User: The target is a redoxin domain-containing protein from Dokdonella sp.

Target sequence: MNAERSLNVGKVLSDGIKVHDRSGKTVDLHEAVKGPLTLLKFNPGCPPCVTVFKYLQAHVSQYTSTQGATLAVLVVESKDASDYVGEGAPATYTTPGKLEGSVLAGEITPSVFFFDKDLRLIERRAGLTTPESMLRYPQSP

Starting minibinder: MKKSYEELYRRVKRKGTLKGIVRYILRFLRSAFENSKNEQFKSGVILMAHAVLTAKSAEEAMDIIKKYFDWFDKNYPDEFKRQVERFL

Backbone model:
Amino acid sequence: MNAERSLNVGKVLSDGIKVHDRSGKTVDLHEAVKGPLTLLKFNPGCPPCVTVFKYLQAHVSQYTSTQGATLAVLVVESKDASDYVGEGAPATYTTPGKLEGSVLAGEITPSVFFFDKDLRLIERRAGLTTPESMLRYPQSP
Amino acid sequence: MKKSYEELYRRVKRKGTLKGIVRYILRFLRSAFENSKNEQFKSGVILMAHAVLTAKSAEEAMDIIKKYFDWFDKNYPDEFKRQVERFL
């Protein structure tokens, strides 16, 4: 049962969510990303998350042209993004926390969040099907 | 001490070949998917099947299987144990 499928839908990815980029620099996630946005959130030590991430890596070069959205990855409960770099890697951010008070709150991992052009959450998915189905931007032709 | 999945892991590893390992583990994953009512666990089962099908060697397949088994044992200990016992 995906108890989180409607959690925070309609809310904006507001400023104030501080994360680290690949270089270890602290950035505001709101300023760092651009809508429409597909955001994969996961925690370390999560093989399902790695499975979805590897699929995403293999498709990042054509994702925006086919889905109409940019890609980003946020690794929670993590101190740095160095383990998630490499050729073709999507924009990756980390935070040591769980973001419980934010639009990205939730316990199910991996979770994928879909934001519109104004960074309003329009859908979230967790634990349903194949990586392709998890990452397909809503209503993308 | 003894992990709930130890006997299943041993049986999978004994297949020896990539094809044998994949075929055997997919039988378990199908059983677990069909018989579990825990949707988050079942999502992990689907993703594990996807991951195992990408393996290019027996060693890679077994690495994937071990990581997923450890993850299920940690995060869904009761459900995973139930599905392992049901299958064996």
């Amino acid at each position: 049962m995906n108890a989180e499928r409607s959690l925070n839908v309609g809310k904006v990815l507001s400023d104030g969510i501080k994360v680290h980029d690949r270089s270890g620099k602290t950035v505001d996630l709101h300023e760092a990303v651009k809508g429409p946005l597909t955001l994969l959130k996961f925690n370390p030590g999560c093989p399902p998350c790695v499975t979805v991430f590897k699929y995403l890596q293999a498709h990042v070069s054509q994702y925006t042209s086919t889905q109409g959205a940019t890609l980003a990855v946020l690794v929670v409960e993590s101190k740095d993004a160095s383990d998630y770099v490499g050729e073709g890697a999507p924009a990756t951010y980390t935070t040591p926390g769980k973001l419980e008070g934010s639009v990205l709150a939730g316990e199910i991992t991996p979770s994928v969040f879909f934001f519109d052009k104004d960074l309003r959450l329009i859908e979230r998915r967790a634990g349903l099907t194949t990586p392709e189905s998890m990452l397909r931007y809503p209503q993308s032709p | 001490m003894k992990k709930s999945y130890e006997e299943l892991y041993r049986r999978v590893k004994r297949k020896g070949t990539l094809k044998g390992i994949v075929r055997y583990i997919l039988r378990f994953l199908r059983s677990a998917f069909e018989n579990s009512k825990n949707e988050q666990f079942k999502s992990g089962v689907i993703l594990m099947a996807h991951a195992v099908l990408t393996a290019k060697s027996a060693e890679e397949a077994m690495d994937i299987i071990k990581k997923y088994f450890d993850w299920f044992d940690k995060n869904y200990p009761d459900e995973f144990k139930r599905q392992v016992e049901r299958f064996l």

Model: All structures and effects on binding here come from modelling, and none has been tested experimentally.

User: The first step makes Q40E and A51Y in binder helix 3. Gln40 hydrogen-bonds to the target's Met1 backbone and touches Ile108, while Ala51 rests on target Thr51. How does the pair change predicted binding?

Model: It erodes it severely, leaving no reliable docked structure. The new charge or the bulky ring could be responsible. The starting design remains the template.

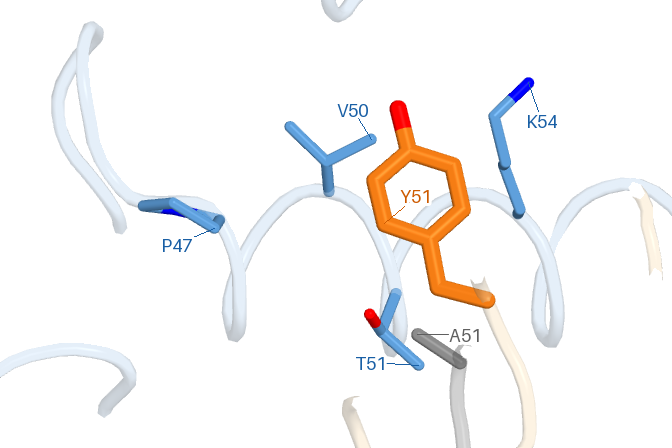
A51Y near target Pro47, Val50, Thr51 and Lys54, with the old side chain gray, the new one orange and the target blue. Throughout, dashed lines are the polar contacts of just the one model drawn; the text follows the consensus of the predictions, so the two can differ.

User: Next come G44Y and A51L in helix 3. Gly44 has no stable contact, and Ala51 meets target Thr51. Is modelled binding stronger or weaker?

Model: Stronger, and this becomes the template. Tyr44 lies against target Pro48 and hydrogen-bonds to the Thr109 backbone, while Leu51 reaches Val50, Thr51 and Lys54. Binder Glu60 also gains a salt bridge to Lys54. Both larger side chains probably fill unused space, though their shares can't be separated.

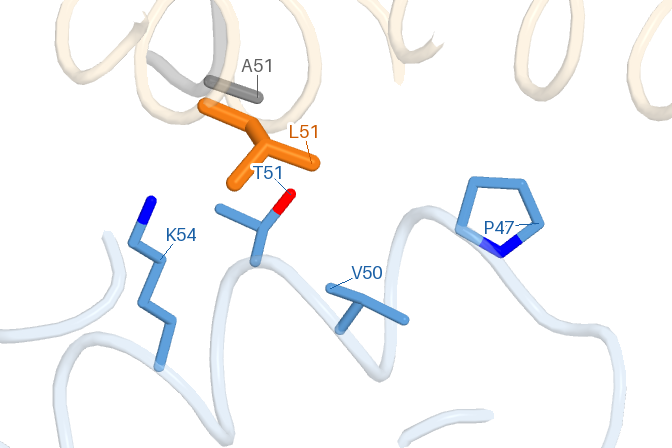
A51L beside target Pro47, Val50, Thr51 and Lys54.

User: Glu39, in helix 3, grazes target Met1. Tyr68, in helix 4, covers target Pro47 and Pro48 and hydrogen-bonds to Thr51 and the Pro47 backbone. Do E39D and Y68R push predicted affinity up or down?

Model: Sharply down, with no dependable binding mode. I suspect Y68R, since aromatic rings pack well on prolines and a flexible, charged arginine is a poor replacement.

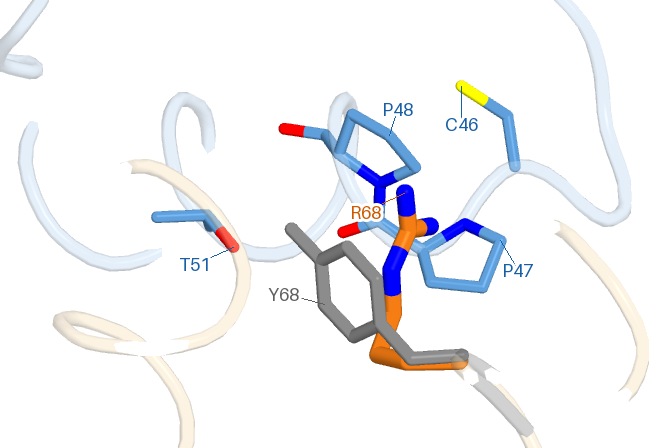
Y68R laid onto the template's pose, near target Cys46, Pro47, Pro48 and Thr51.

User: Does computed binding survive Q40F and L47R in helix 3? Gln40 now brushes target Ile108, Ala126 and Gly127. Leu47 sits among Pro48, Thr51, Val52, Pro131 and Met134, its backbone hydrogen-bonded to Thr51.

Model: No, it weakens drastically, and the placement becomes uncertain. Burying arginine in that largely nonpolar pocket is the likelier cause.

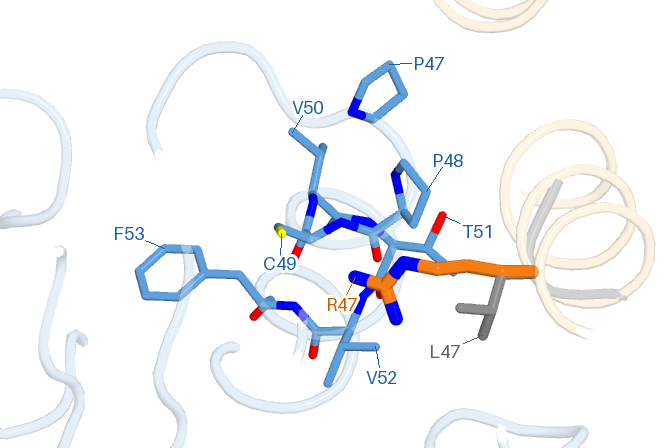
L47R overlaid on the template's pose, with target Pro47 through Phe53.

User: Should E39K and K67S go into affinity maturation? Glu39 skims target Met1, and Lys67, in helix 4, skims Pro47.

Model: They're optional, as predicted binding is about the same. Lys39 has no lasting contact, and Ser67 still grazes Pro47. Both positions seem peripheral, and the template stays as it is.

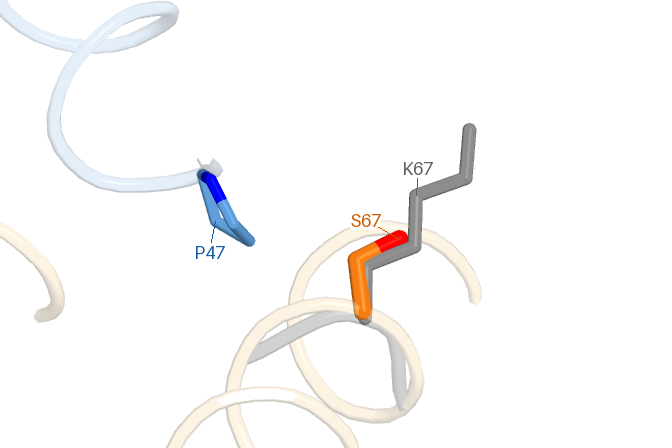
K67S next to target Pro47.

User: How do Y44G, L51A and K66E change modelled binding? Tyr44 engages target Pro48 and Thr109, Leu51 touches Val50, Thr51 and Lys54, and Lys66, in helix 4, has no steady partner.

Model: They erode it greatly. Gly44 and Glu66 make no stable contact, and Ala51 keeps only target Thr51. Undoing both earlier substitutions removes packing and a hydrogen bond, which plausibly explains the drop, although the charge reversal may contribute.

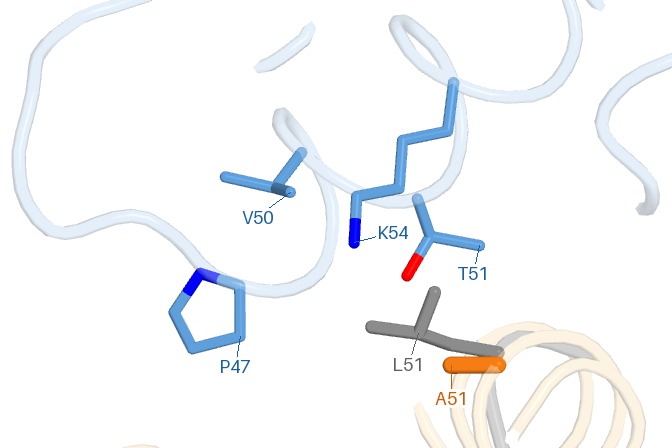
L51A beside target Pro47, Val50, Thr51 and Lys54.

User: Ser43, in helix 3, touches target Gly127, and Tyr68 holds Pro47, Pro48 and Thr51. With S43I and Y68K, is predicted binding stronger or weaker?

Model: Much weaker, with no trustworthy complex. Lysine, like arginine, probably can't replace the tyrosine's ring and hydroxyl. Ile43's own effect is unknown.

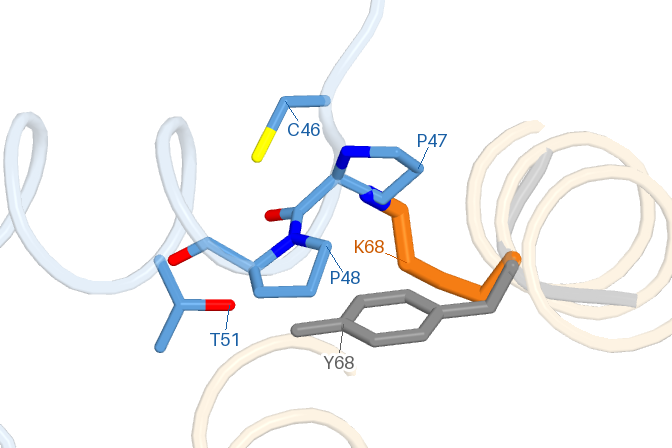
Y68K placed on the template's pose, near target Cys46, Pro47, Pro48 and Thr51.

User: Do I46L and E60Q move computed affinity up or down? Ile46, in helix 3, leans on target Thr129, and Glu60, in helix 4, pairs with Lys54.

Model: Down. Leu46 keeps the Thr129 contact, but neutral Gln60 loses the salt bridge. That loss may matter, as may leucine's different shape.

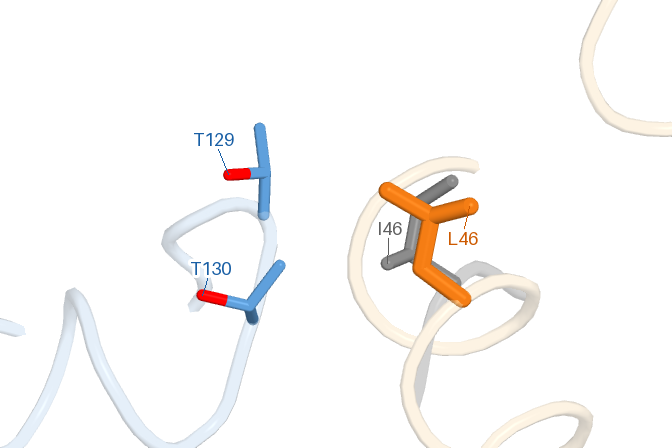
I46L by target Thr129 and Thr130.

User: Does modelled binding survive Q40E and T54E in helix 3? Gln40 lightly touches target Ile108, Ala126 and Gly127, and Thr54 grazes target Lys54.

Model: No, it weakens markedly. Glu40 only brushes Ile108, and Glu54 forms no salt bridge to the lysine. Such small contact changes don't explain the drop, though unpaired negative charges may be costly here.

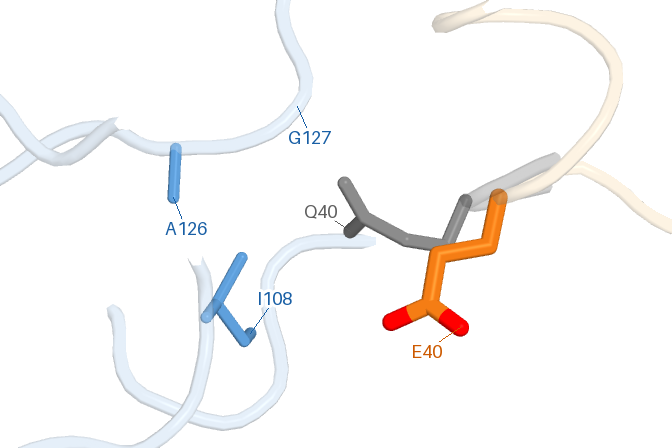
Q40E near target Ile108, Ala126 and Gly127.

User: Should E39D and Y44W go forward? Glu39 just reaches target Met1, while Tyr44 packs against Pro48 and bonds to the Thr109 backbone.

Model: No, they seem to undermine predicted binding. Asp39 hydrogen-bonds to the Met1 backbone, and Trp44 spreads over Pro48, Ile108, Thr109, Pro110 and Gly127. The hydrogen bond to Thr109 disappears, however, and wider contact may not make up for it.

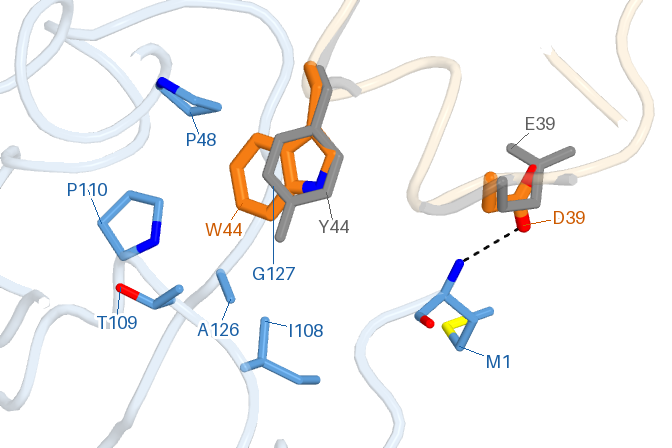
Y44W and E39D with target Met1, Pro48, Ile108, Thr109, Pro110, Ala126 and Gly127.

User: What do I46V and L51Q do to computed binding? Ile46 meets target Thr129, and Leu51 meets Val50, Thr51 and Lys54.

Model: They leave it about as is, so the template stands. Val46 retains Thr129, and Gln51 touches and hydrogen-bonds to target Thr51. Binder Leu47's backbone hydrogen bond and Glu60's salt bridge both go, suggesting neither is essential.

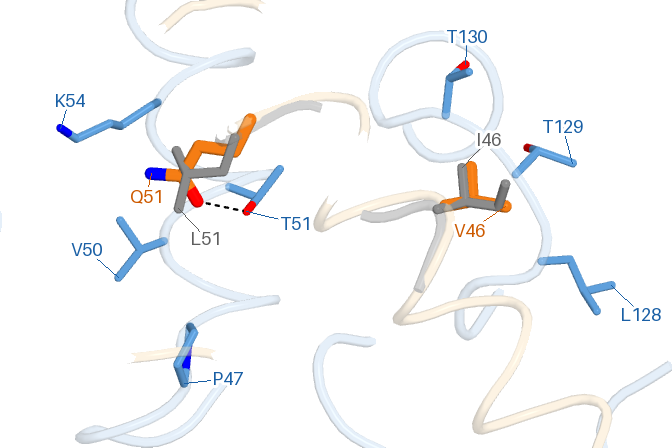
L51Q and I46V with target Pro47, Val50, Thr51, Lys54 and Leu128 through Thr130.

User: Is predicted binding stronger or weaker with Y44K and I46T? Tyr44 contacts target Pro48 and the Thr109 backbone, and Ile46 contacts Thr129.

Model: Weaker. Lys44 keeps Pro48 but loses the Thr109 hydrogen bond, and Glu60's salt bridge goes too. Thr46 and binder Ser43 gain hydrogen bonds to the backbones of target Thr129 and Leu128, respectively, apparently without compensating. The missing tyrosine is again a plausible cause.

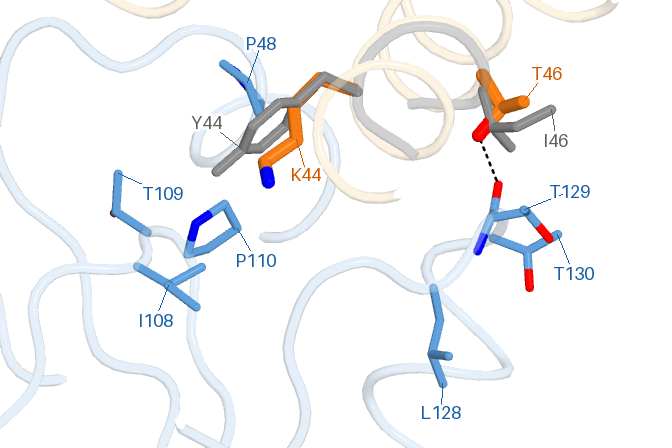
Y44K and I46T with target Pro48, Ile108 through Pro110 and Leu128 through Thr130.

User: Do L47I, H50D and W71L push modelled affinity up or down? Leu47 fills the pocket around target Val52. His50, also in helix 3, touches Thr130 and Pro131, and Trp71, in helix 4, covers Pro47 and Pro48.

Model: Far down, with no convincing docking. The step reshapes the pocket residue, adds a charge and removes rings that lay on prolines. Any of these could be to blame.

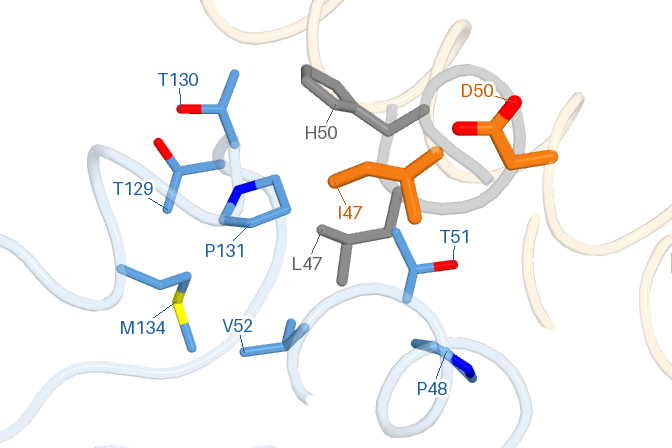
L47I and H50D with target Pro48, Thr51, Val52, Thr129 through Pro131 and Met134.

User: Does predicted binding survive Q40R, L51V and Y68D? Gln40 skims target Ile108, Ala126 and Gly127. Leu51 touches Val50, Thr51 and Lys54, and Tyr68 grips Pro47, Pro48 and Thr51.

Model: No, it falls steeply, and no orientation is credible. Short, charged aspartate seems unable to cover the prolines, though the other substitutions may add to the loss.

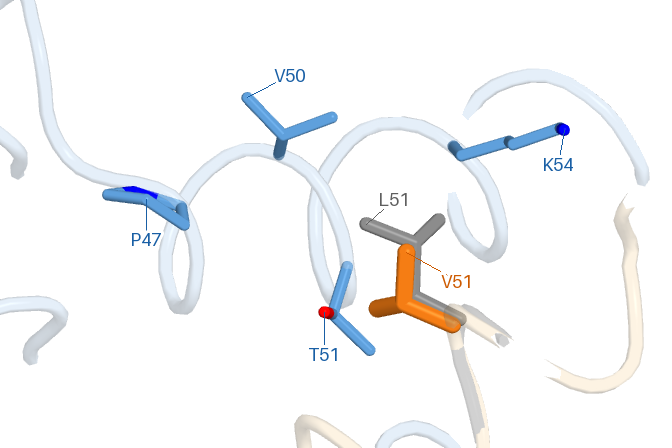
L51V set on the template's pose, beside target Pro47, Val50, Thr51 and Lys54.

User: Should S43W, L51A and W71Y go into affinity maturation? Ser43 touches target Gly127, Leu51 touches Val50, Thr51 and Lys54, and Trp71 lies on Pro47 and Pro48.

Model: Yes, they seem to boost predicted binding, and this becomes the template. Trp43 nestles among target Ile108, Thr109, Pro110, Ala126, Gly127, Leu128 and Met134, and hydrogen-bonds to the Thr129 backbone. Tyr71 keeps both prolines and adds Cys46, while binder Phe33 and Ile46 gain Leu128. Ala51 retains only Thr51, and Glu60's salt bridge is lost. The tryptophan probably fills a hollow that serine left empty, but its effect isn't isolated.

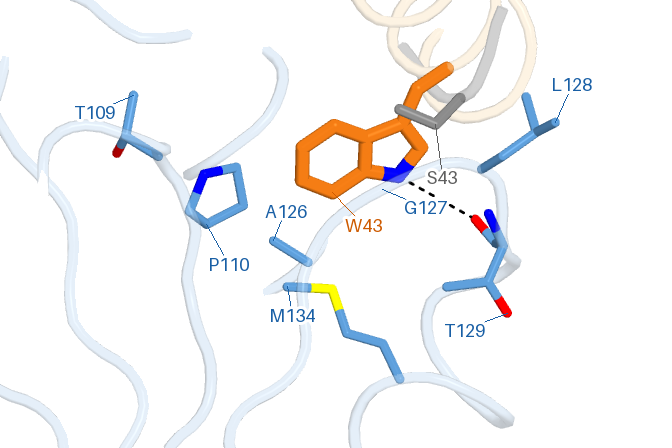
S43W among target Thr109, Pro110, Ala126 through Thr129 and Met134.

User: How do H50R and Y68W change computed binding? His50 now rests on target Tyr55 and Pro131, and Tyr68 still engages Pro47, Pro48 and Thr51.

Model: They erode it badly, leaving no well-defined complex, so the template is kept. Tryptophan is bulkier than tyrosine and lacks its hydroxyl, so a ring alone may not suffice, although Arg50 could also be responsible.

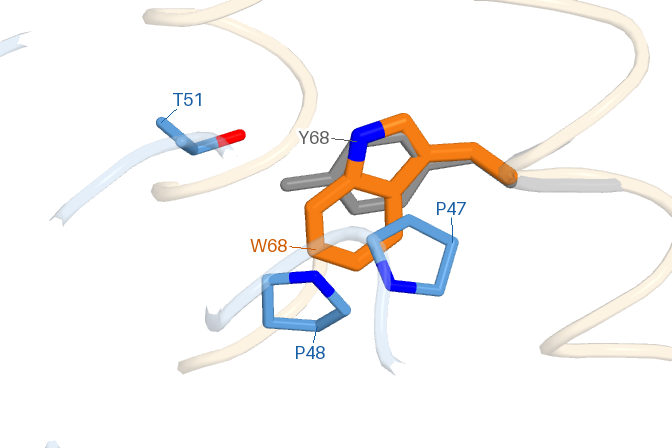
Y68W superposed on the template's pose, near target Pro47, Pro48 and Thr51.

User: Which design is best overall, and what does this target want?

Model: The best carries S43W, G44Y and W71Y. It has a confidently modelled interface and is predicted to bind far better than the start.

Final sequence: MKKSYEELYRRVKRKGTLKGIVRYILRFLRSAFENSKNEQFKWYVILMAHAVLTAKSAEEAMDIIKKYFDYFDKNYPDEFKRQVERFL

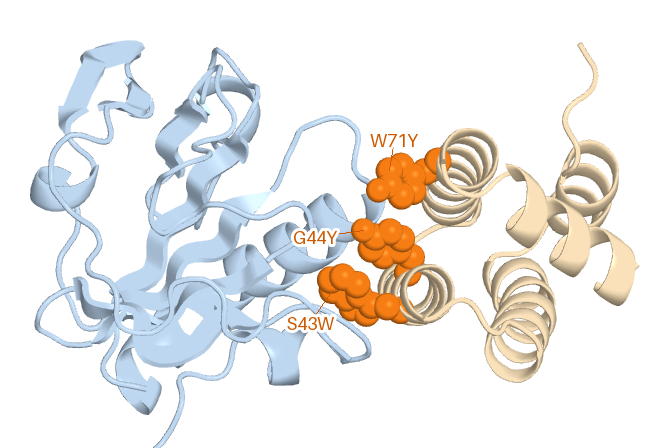
The final complex, with the target pale blue, the binder pale orange and side chains that differ from the start as orange spheres.

The predictions favor aromatic side chains that pair packing with a hydrogen bond to the target's backbone. Binder Trp43 does this at the target loop around Gly127, Tyr44 between Pro48 and Thr109, and Tyr68 over Pro47 and Pro48. They also favor a ring at 71 on those prolines, leucine at 47 in the nonpolar pocket and histidine at 50 against Pro131. Binder positions 39 and 67 look tolerant, 46 accepts isoleucine or valine, and 51 accepts alanine, leucine or glutamine.

They argue against replacing Tyr44, Leu47, His50 or Tyr68, especially with charged residues, and against substitutions at 40. Every step changes several residues at once, so these preferences for individual positions remain inferences.